Researcher: The target is type III pantothenate kinase from unclassified Gammaproteobacteria.

Target sequence: MRRLLVDIGNTTVARAWMDEGLELLGTLSTGAGLLDSLPGPPGEVWVASVADAAHTGSLLDPLREAGIPVVEVRVPDHAGLLETRYHPAQLGVDRWLALLACRARGWYPAVVVDAGTATTIDLLDSEGVHQGGYILPGLEMMRSALLAGTAIRLREAPIACAGDALPVGTADAIHCGAIQAQVALIERLTASLAAGGRVVLGGGMASTIAAHLRCRWETMEHMVLQGLAVLAEGDEACAG

Starting minibinder: KLSLEDYQKFDKNFQRNIKRAEKNVEETANDPDATGEDLKEARDYLRDLRKGYRRFRRKYRRFLREEAKQ

Modeller: All structures and changes in binding here come from prediction, not measurement.

Researcher: The first round changes binder Phe14 to Asn. This helix 1 residue rests against target His78, Ala79 and Gly80.

Modeller: Predicted binding is reduced, and the starting design remains the incumbent. The variant cannot be placed reliably. A small polar amide probably covers this patch poorly compared with a ring.

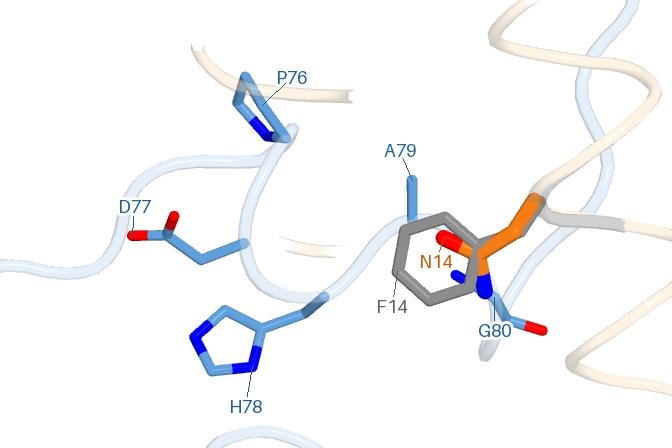
Phe14 to Asn, overlaid on the earlier pose near target His78 to Gly80, with the old side chain gray, the new orange and target residues blue. Only one of the repeated predictions is pictured each time, with dashes for its possible hydrogen bonds; the text counts only contacts that most of the models share.

Researcher: What about Asn24 to Tyr, further along helix 1, touching target Pro88?

Modeller: Predicted binding is greatly improved, making this the incumbent. Tyrosine lies against target His87 and Pro88 and hydrogen-bonds to Gln90, so its ring and hydroxyl both seem useful. Binder Asn17 also gains a hydrogen bond to target Thr84's backbone, and binder Glu41 meets target Ala89.

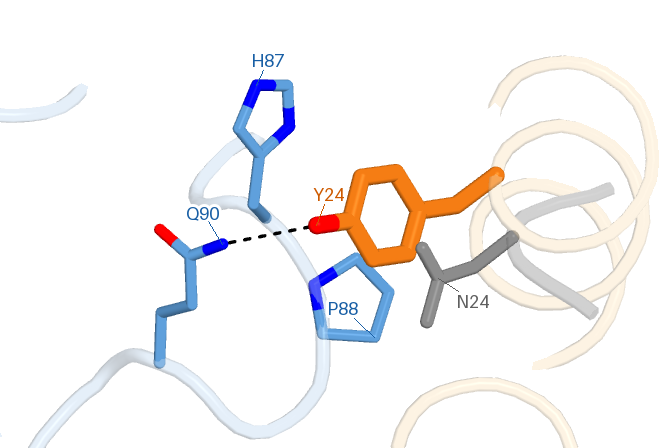
Asn24 to Tyr beside target His87, Pro88 and Gln90.

Researcher: In helix 2, Tyr45 contacts target Pro76, Pro88 and Ala89. How does Tyr45 to Val fare?

Modeller: The calculation strongly disfavors it, and no dependable pose emerges. Valine is presumably too short to span the two prolines.

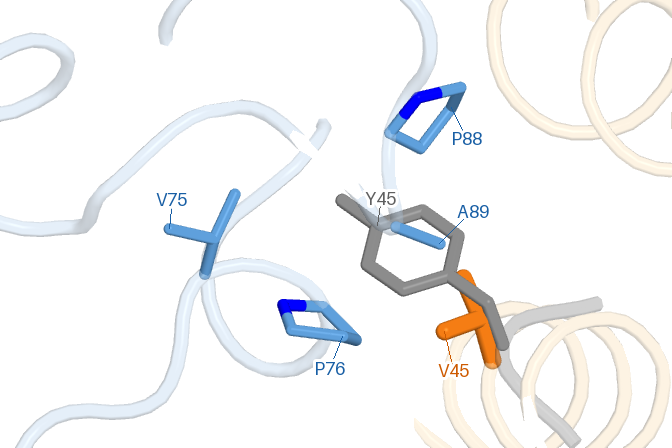
Tyr45 to Val near target Pro76, Pro88 and Ala89.

Researcher: Next come Tyr7 to Phe and Arg20 to Glu, both in helix 1. Tyr7 has no consistent partner. Arg20 hydrogen-bonds to target Thr84's backbone and leans on Arg85, despite their like charges.

Modeller: The pair is predicted to impair binding severely, leaving the pose uncertain. Losing arginine's hydrogen bond is a plausible cause, but the two effects cannot be separated.

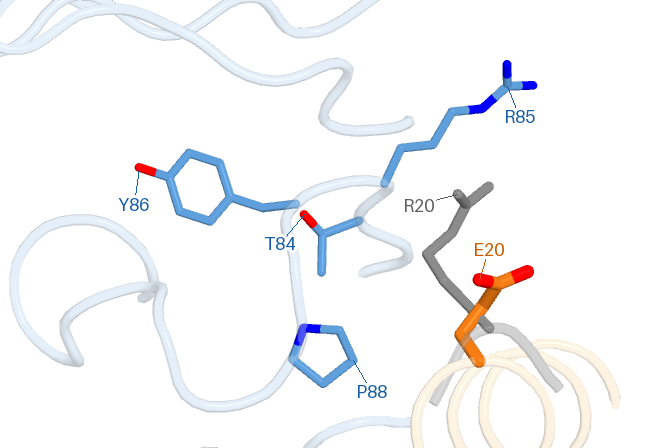
Arg20 to Glu near target Thr84 and Arg85.

Researcher: And Asn17 to Gln? This helix 1 asparagine hydrogen-bonds to the target backbone at Ala79, Leu82 and Thr84.

Modeller: Predicted binding is essentially unchanged, so Asn17 stays. Glutamine keeps the first two bonds, which may be enough, although binder Tyr24 loses its bond to target Gln90.

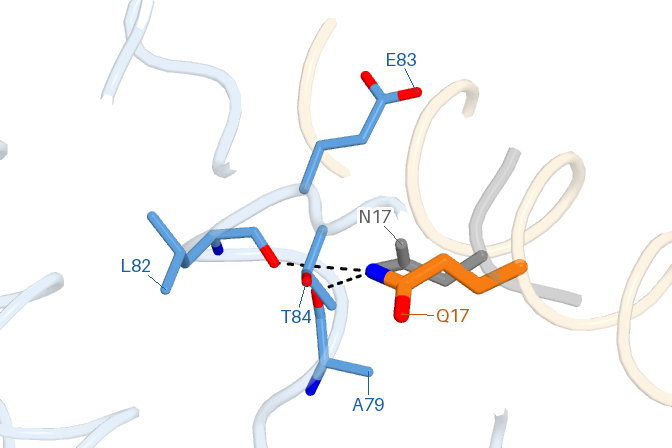
Asn17 to Gln beside target Ala79, Leu82 and Thr84.

Researcher: Now Glu41 to Arg with Tyr45 to Asn, in helix 2. Both original residues touch target Ala89, and Tyr45 also meets Pro76 and Pro88.

Modeller: This variant underperforms badly in silico, with no trustworthy placement. That fits a need for the ring at 45, as valine suggested, though Arg41 may contribute.

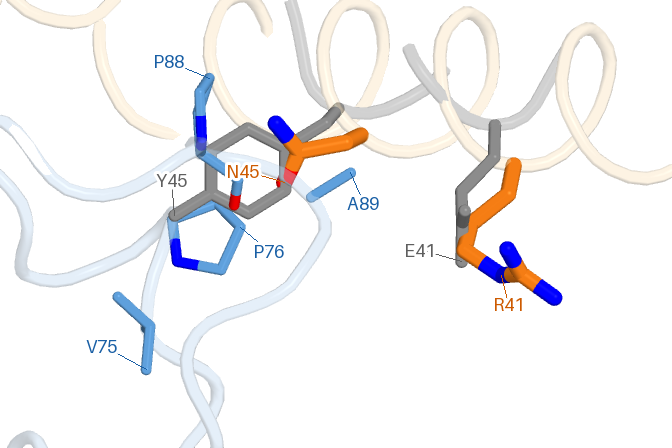
Tyr45 to Asn and Glu41 to Arg near target Pro76, Pro88 and Ala89.

Researcher: Leu49, in helix 2, sits against target Pro76. What does Leu49 to Tyr do?

Modeller: It is predicted to impair binding, so leucine stays. Tyrosine adds target Ala79 and Pro88 to its contacts, which leaves the loss unexplained. Crowding is one possibility.

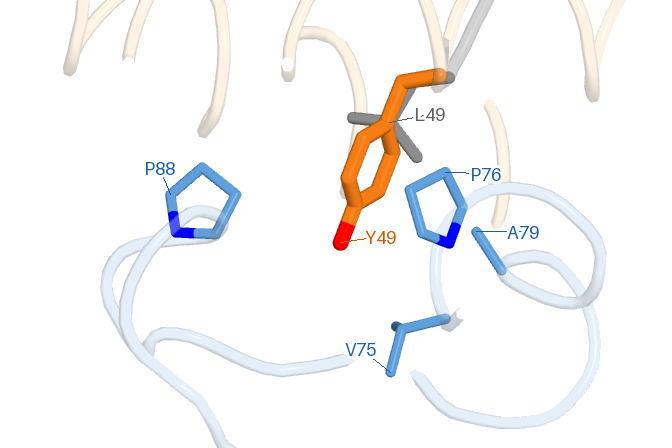
Leu49 to Tyr among target Pro76, Ala79 and Pro88.

Researcher: How about Arg55 to Lys, where helix 2 forms a salt bridge with target Asp77?

Modeller: Predicted binding is about the same, and Arg55 is retained. Lysine makes no lasting contact, suggesting that the bridge contributes little.

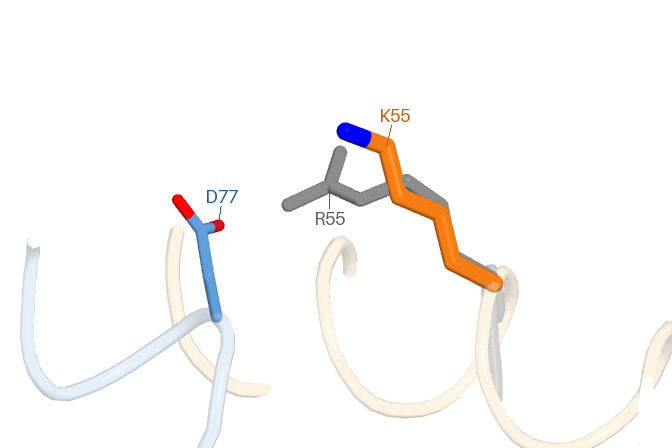
Arg55 to Lys near target Asp77.

Researcher: Then Arg20 to Gln alone, at the contact with target Thr84 and Arg85?

Modeller: Predicted binding is sharply reduced. Glutamine touches target Pro88 and hydrogen-bonds to the backbone of Arg85 and Tyr86, but both it and binder Asn17 lack the bond to Thr84. Together with the glutamate variant, this suggests that arginine's reach and positive charge suit this loop.

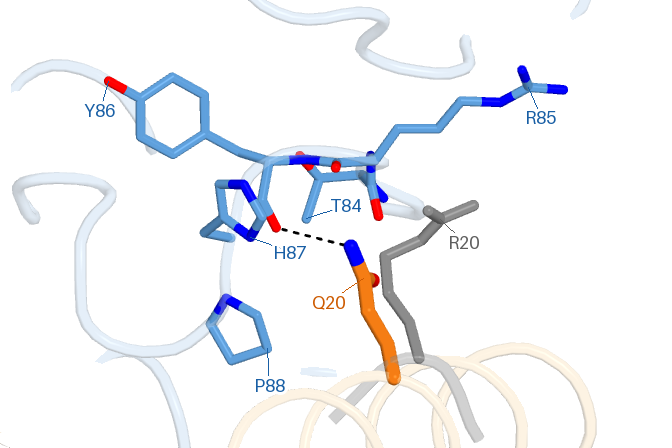
Arg20 to Gln along target Thr84 to Pro88.

Researcher: Leu2, in the binder's opening loop, has no regular target contact. What happens with Leu2 to Tyr?

Modeller: It outperforms the incumbent in silico and replaces it. The ring settles against target Gly234, where the absence of a side chain probably allows a close approach. Binder Asn13 also picks up contact with target Glu83.

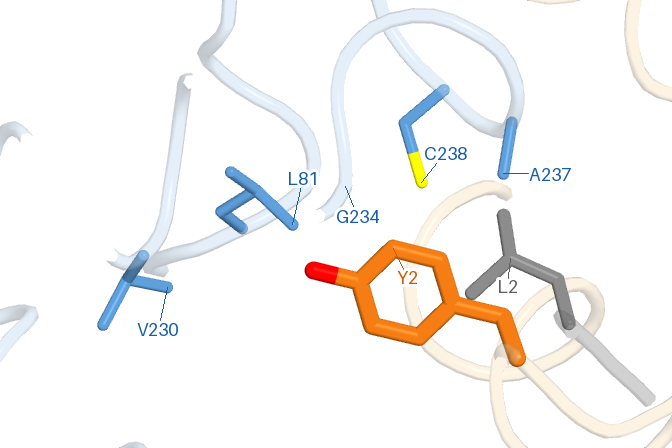
Leu2 to Tyr near target Gly234 and Ala237.

Researcher: Next is Phe14 to Met. The phenylalanine currently covers target Ala79 and Gly80.

Modeller: Methionine is heavily disfavored by the calculation. It touches the same residues, but binder Asn13 and Arg16 lose packing against target Glu83, and binder Asn17 loses its bond to target Leu82. A rigid ring may keep these neighbours seated.

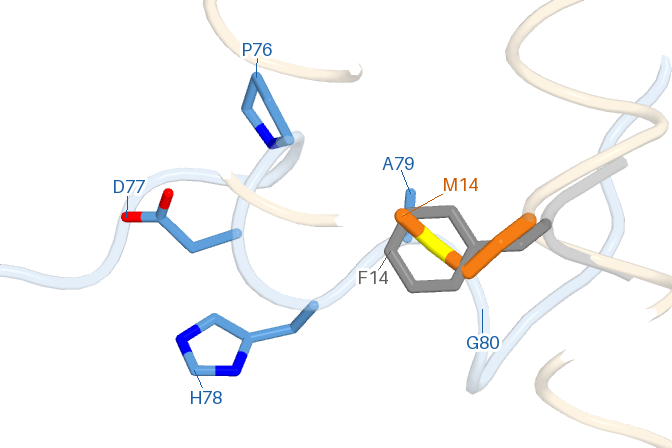
Phe14 to Met beside target Ala79 and Gly80.

Researcher: And Lys59 to Arg in helix 2, which only grazes target Asp235 and Cys238?

Modeller: Predicted binding hardly moves, so Lys59 remains. Arginine reaches target Glu236, apparently too peripheral a contact to matter.

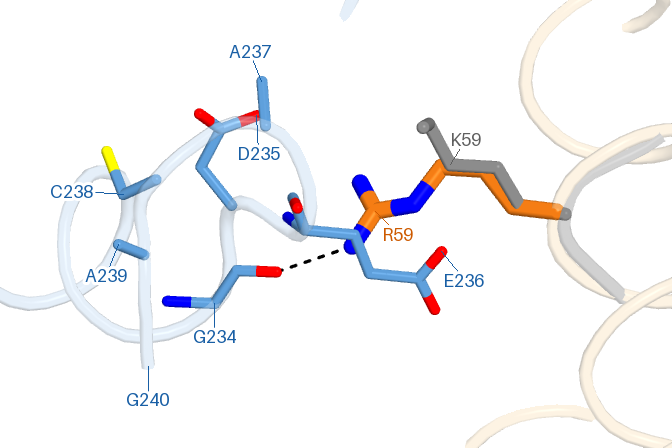
Lys59 to Arg near target Asp235, Glu236 and Cys238.

Researcher: Phe10, in helix 1, nestles against target Gly80 and Leu81. What of Phe10 to Tyr?

Modeller: Predicted binding is reduced, and Phe10 stays. The contacts are the same and offer no explanation, though a hydroxyl could be costly to bury beside leucine.

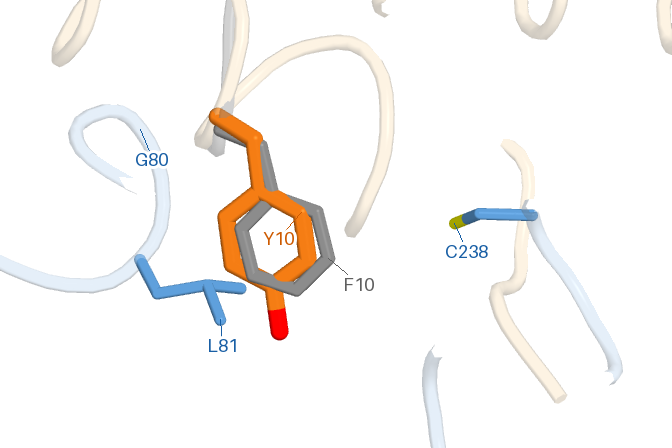
Phe10 to Tyr against target Gly80 and Leu81.

Researcher: Tyr7 now just brushes target Cys238. How does Tyr7 to Arg compare?

Modeller: Predicted binding is effectively unchanged, and tyrosine is kept. Arginine makes the same glancing contact, so this position seems tolerant.

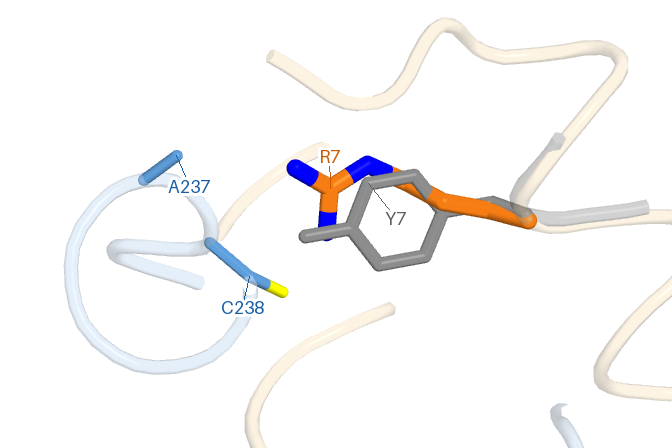
Tyr7 to Arg near target Cys238.

Researcher: What about Asp48 to Glu? This helix 2 acid forms a salt bridge with target Arg74 and touches Pro76.

Modeller: The calculation has no clear preference, so Asp48 stays. Glutamate preserves both interactions, suggesting that either length fits.

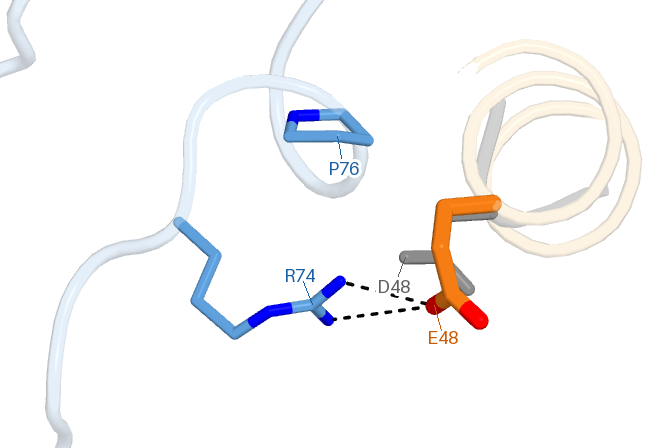
Asp48 to Glu beside target Arg74 and Pro76.

Researcher: Gly52, in helix 2, makes only faint contact with target Pro76 and Asp77. What follows from Gly52 to Phe?

Modeller: It is predicted to impair binding greatly. The ring presses on both residues, and binder Arg55 loses its bridge to target Asp77. That bridge seemed dispensable earlier, so bulk in a tight space is the likelier cause.

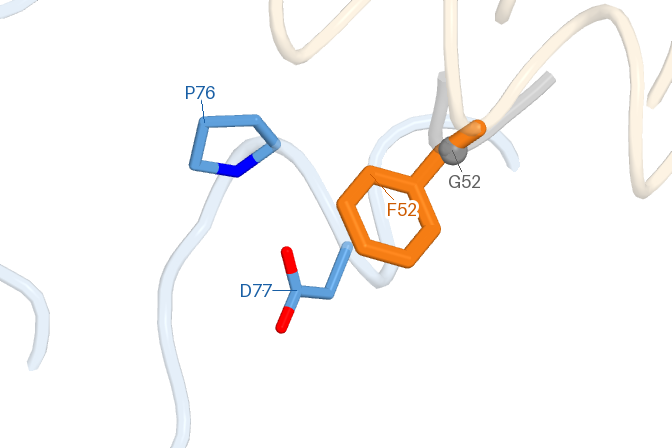
Gly52 to Phe against target Pro76 and Asp77.

Researcher: And Phe56 to Tyr, at a helix 2 position with no stable target partner?

Modeller: Predicted binding stays level, and Phe56 is retained. Tyrosine finds no partner either, which probably explains the indifference.

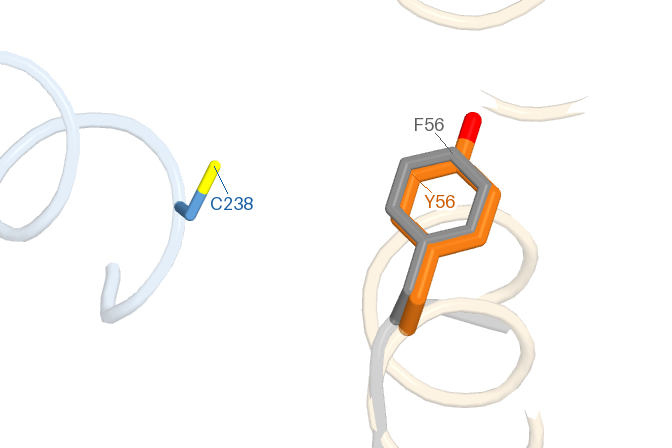
Phe56 to Tyr with target Cys238.

Researcher: Now Lys9 to Glu with Phe14 to Trp, in helix 1. Lys9 lies near the similarly charged target Arg103, while Phe14 covers target Ala79 and Gly80.

Modeller: The pair is favored by the calculation and becomes the incumbent. Glu9 turns a likely repulsion into a salt bridge with target Arg103, and Trp14 spreads across target Asp77 through Gly80. Both changes look helpful, but neither can be credited alone.

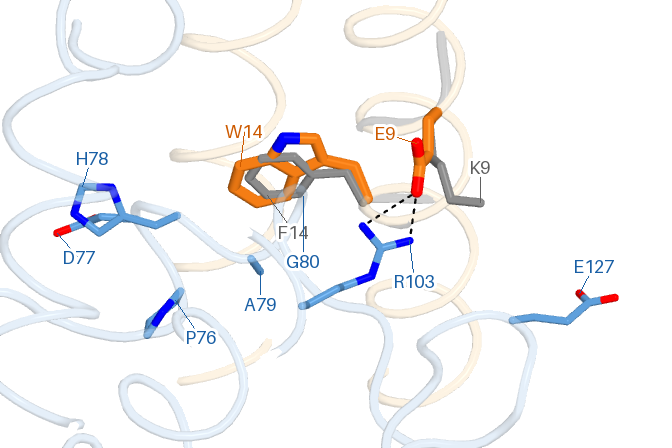
Phe14 to Trp and Lys9 to Glu with target Asp77 to Gly80 and Arg103.

Researcher: Which design is best overall?

Modeller: That last one, carrying Leu2 to Tyr, Lys9 to Glu, Phe14 to Trp and Asn24 to Tyr. Its predicted binding is greatly improved over the start, and its interface is modelled with confidence.

Final sequence: KYSLEDYQEFDKNWQRNIKRAEKYVEETANDPDATGEDLKEARDYLRDLRKGYRRFRRKYRRFLREEAKQ

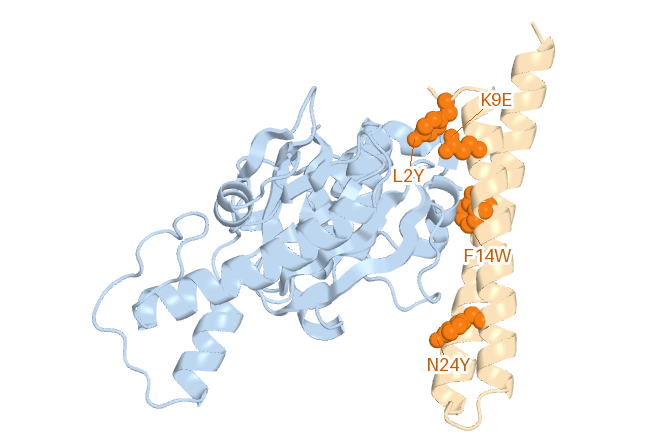
The final complex, with the target pale blue, the binder pale orange and side chains that differ from the start as orange spheres.

Researcher: What does this target want from a binder?

Modeller: The predictions favor aromatic rings on its small residues and prolines: binder Phe10 against target Gly80 and Leu81, Phe or Trp at 14 over target Ala79 and Gly80, Tyr24 at target His87 and Pro88, Tyr45 between target Pro76 and Pro88, and Tyr2 on target Gly234.

For polar contacts, they favor binder Arg20 reaching the target backbone at Thr84, with an amide at 17 bonding nearby. Either acid at binder 48 suits target Arg74, and Glu9 opposite target Arg103 is favored at least alongside Trp14. Binder positions 7, 55, 56 and 59 tolerate the single substitutions tried.

The calculations argue against losing the binder's rings at 14 or 45, replacing Arg20, adding a hydroxyl at 10, or putting bulky rings at 49 or 52, where the target seems to leave little room around Pro76.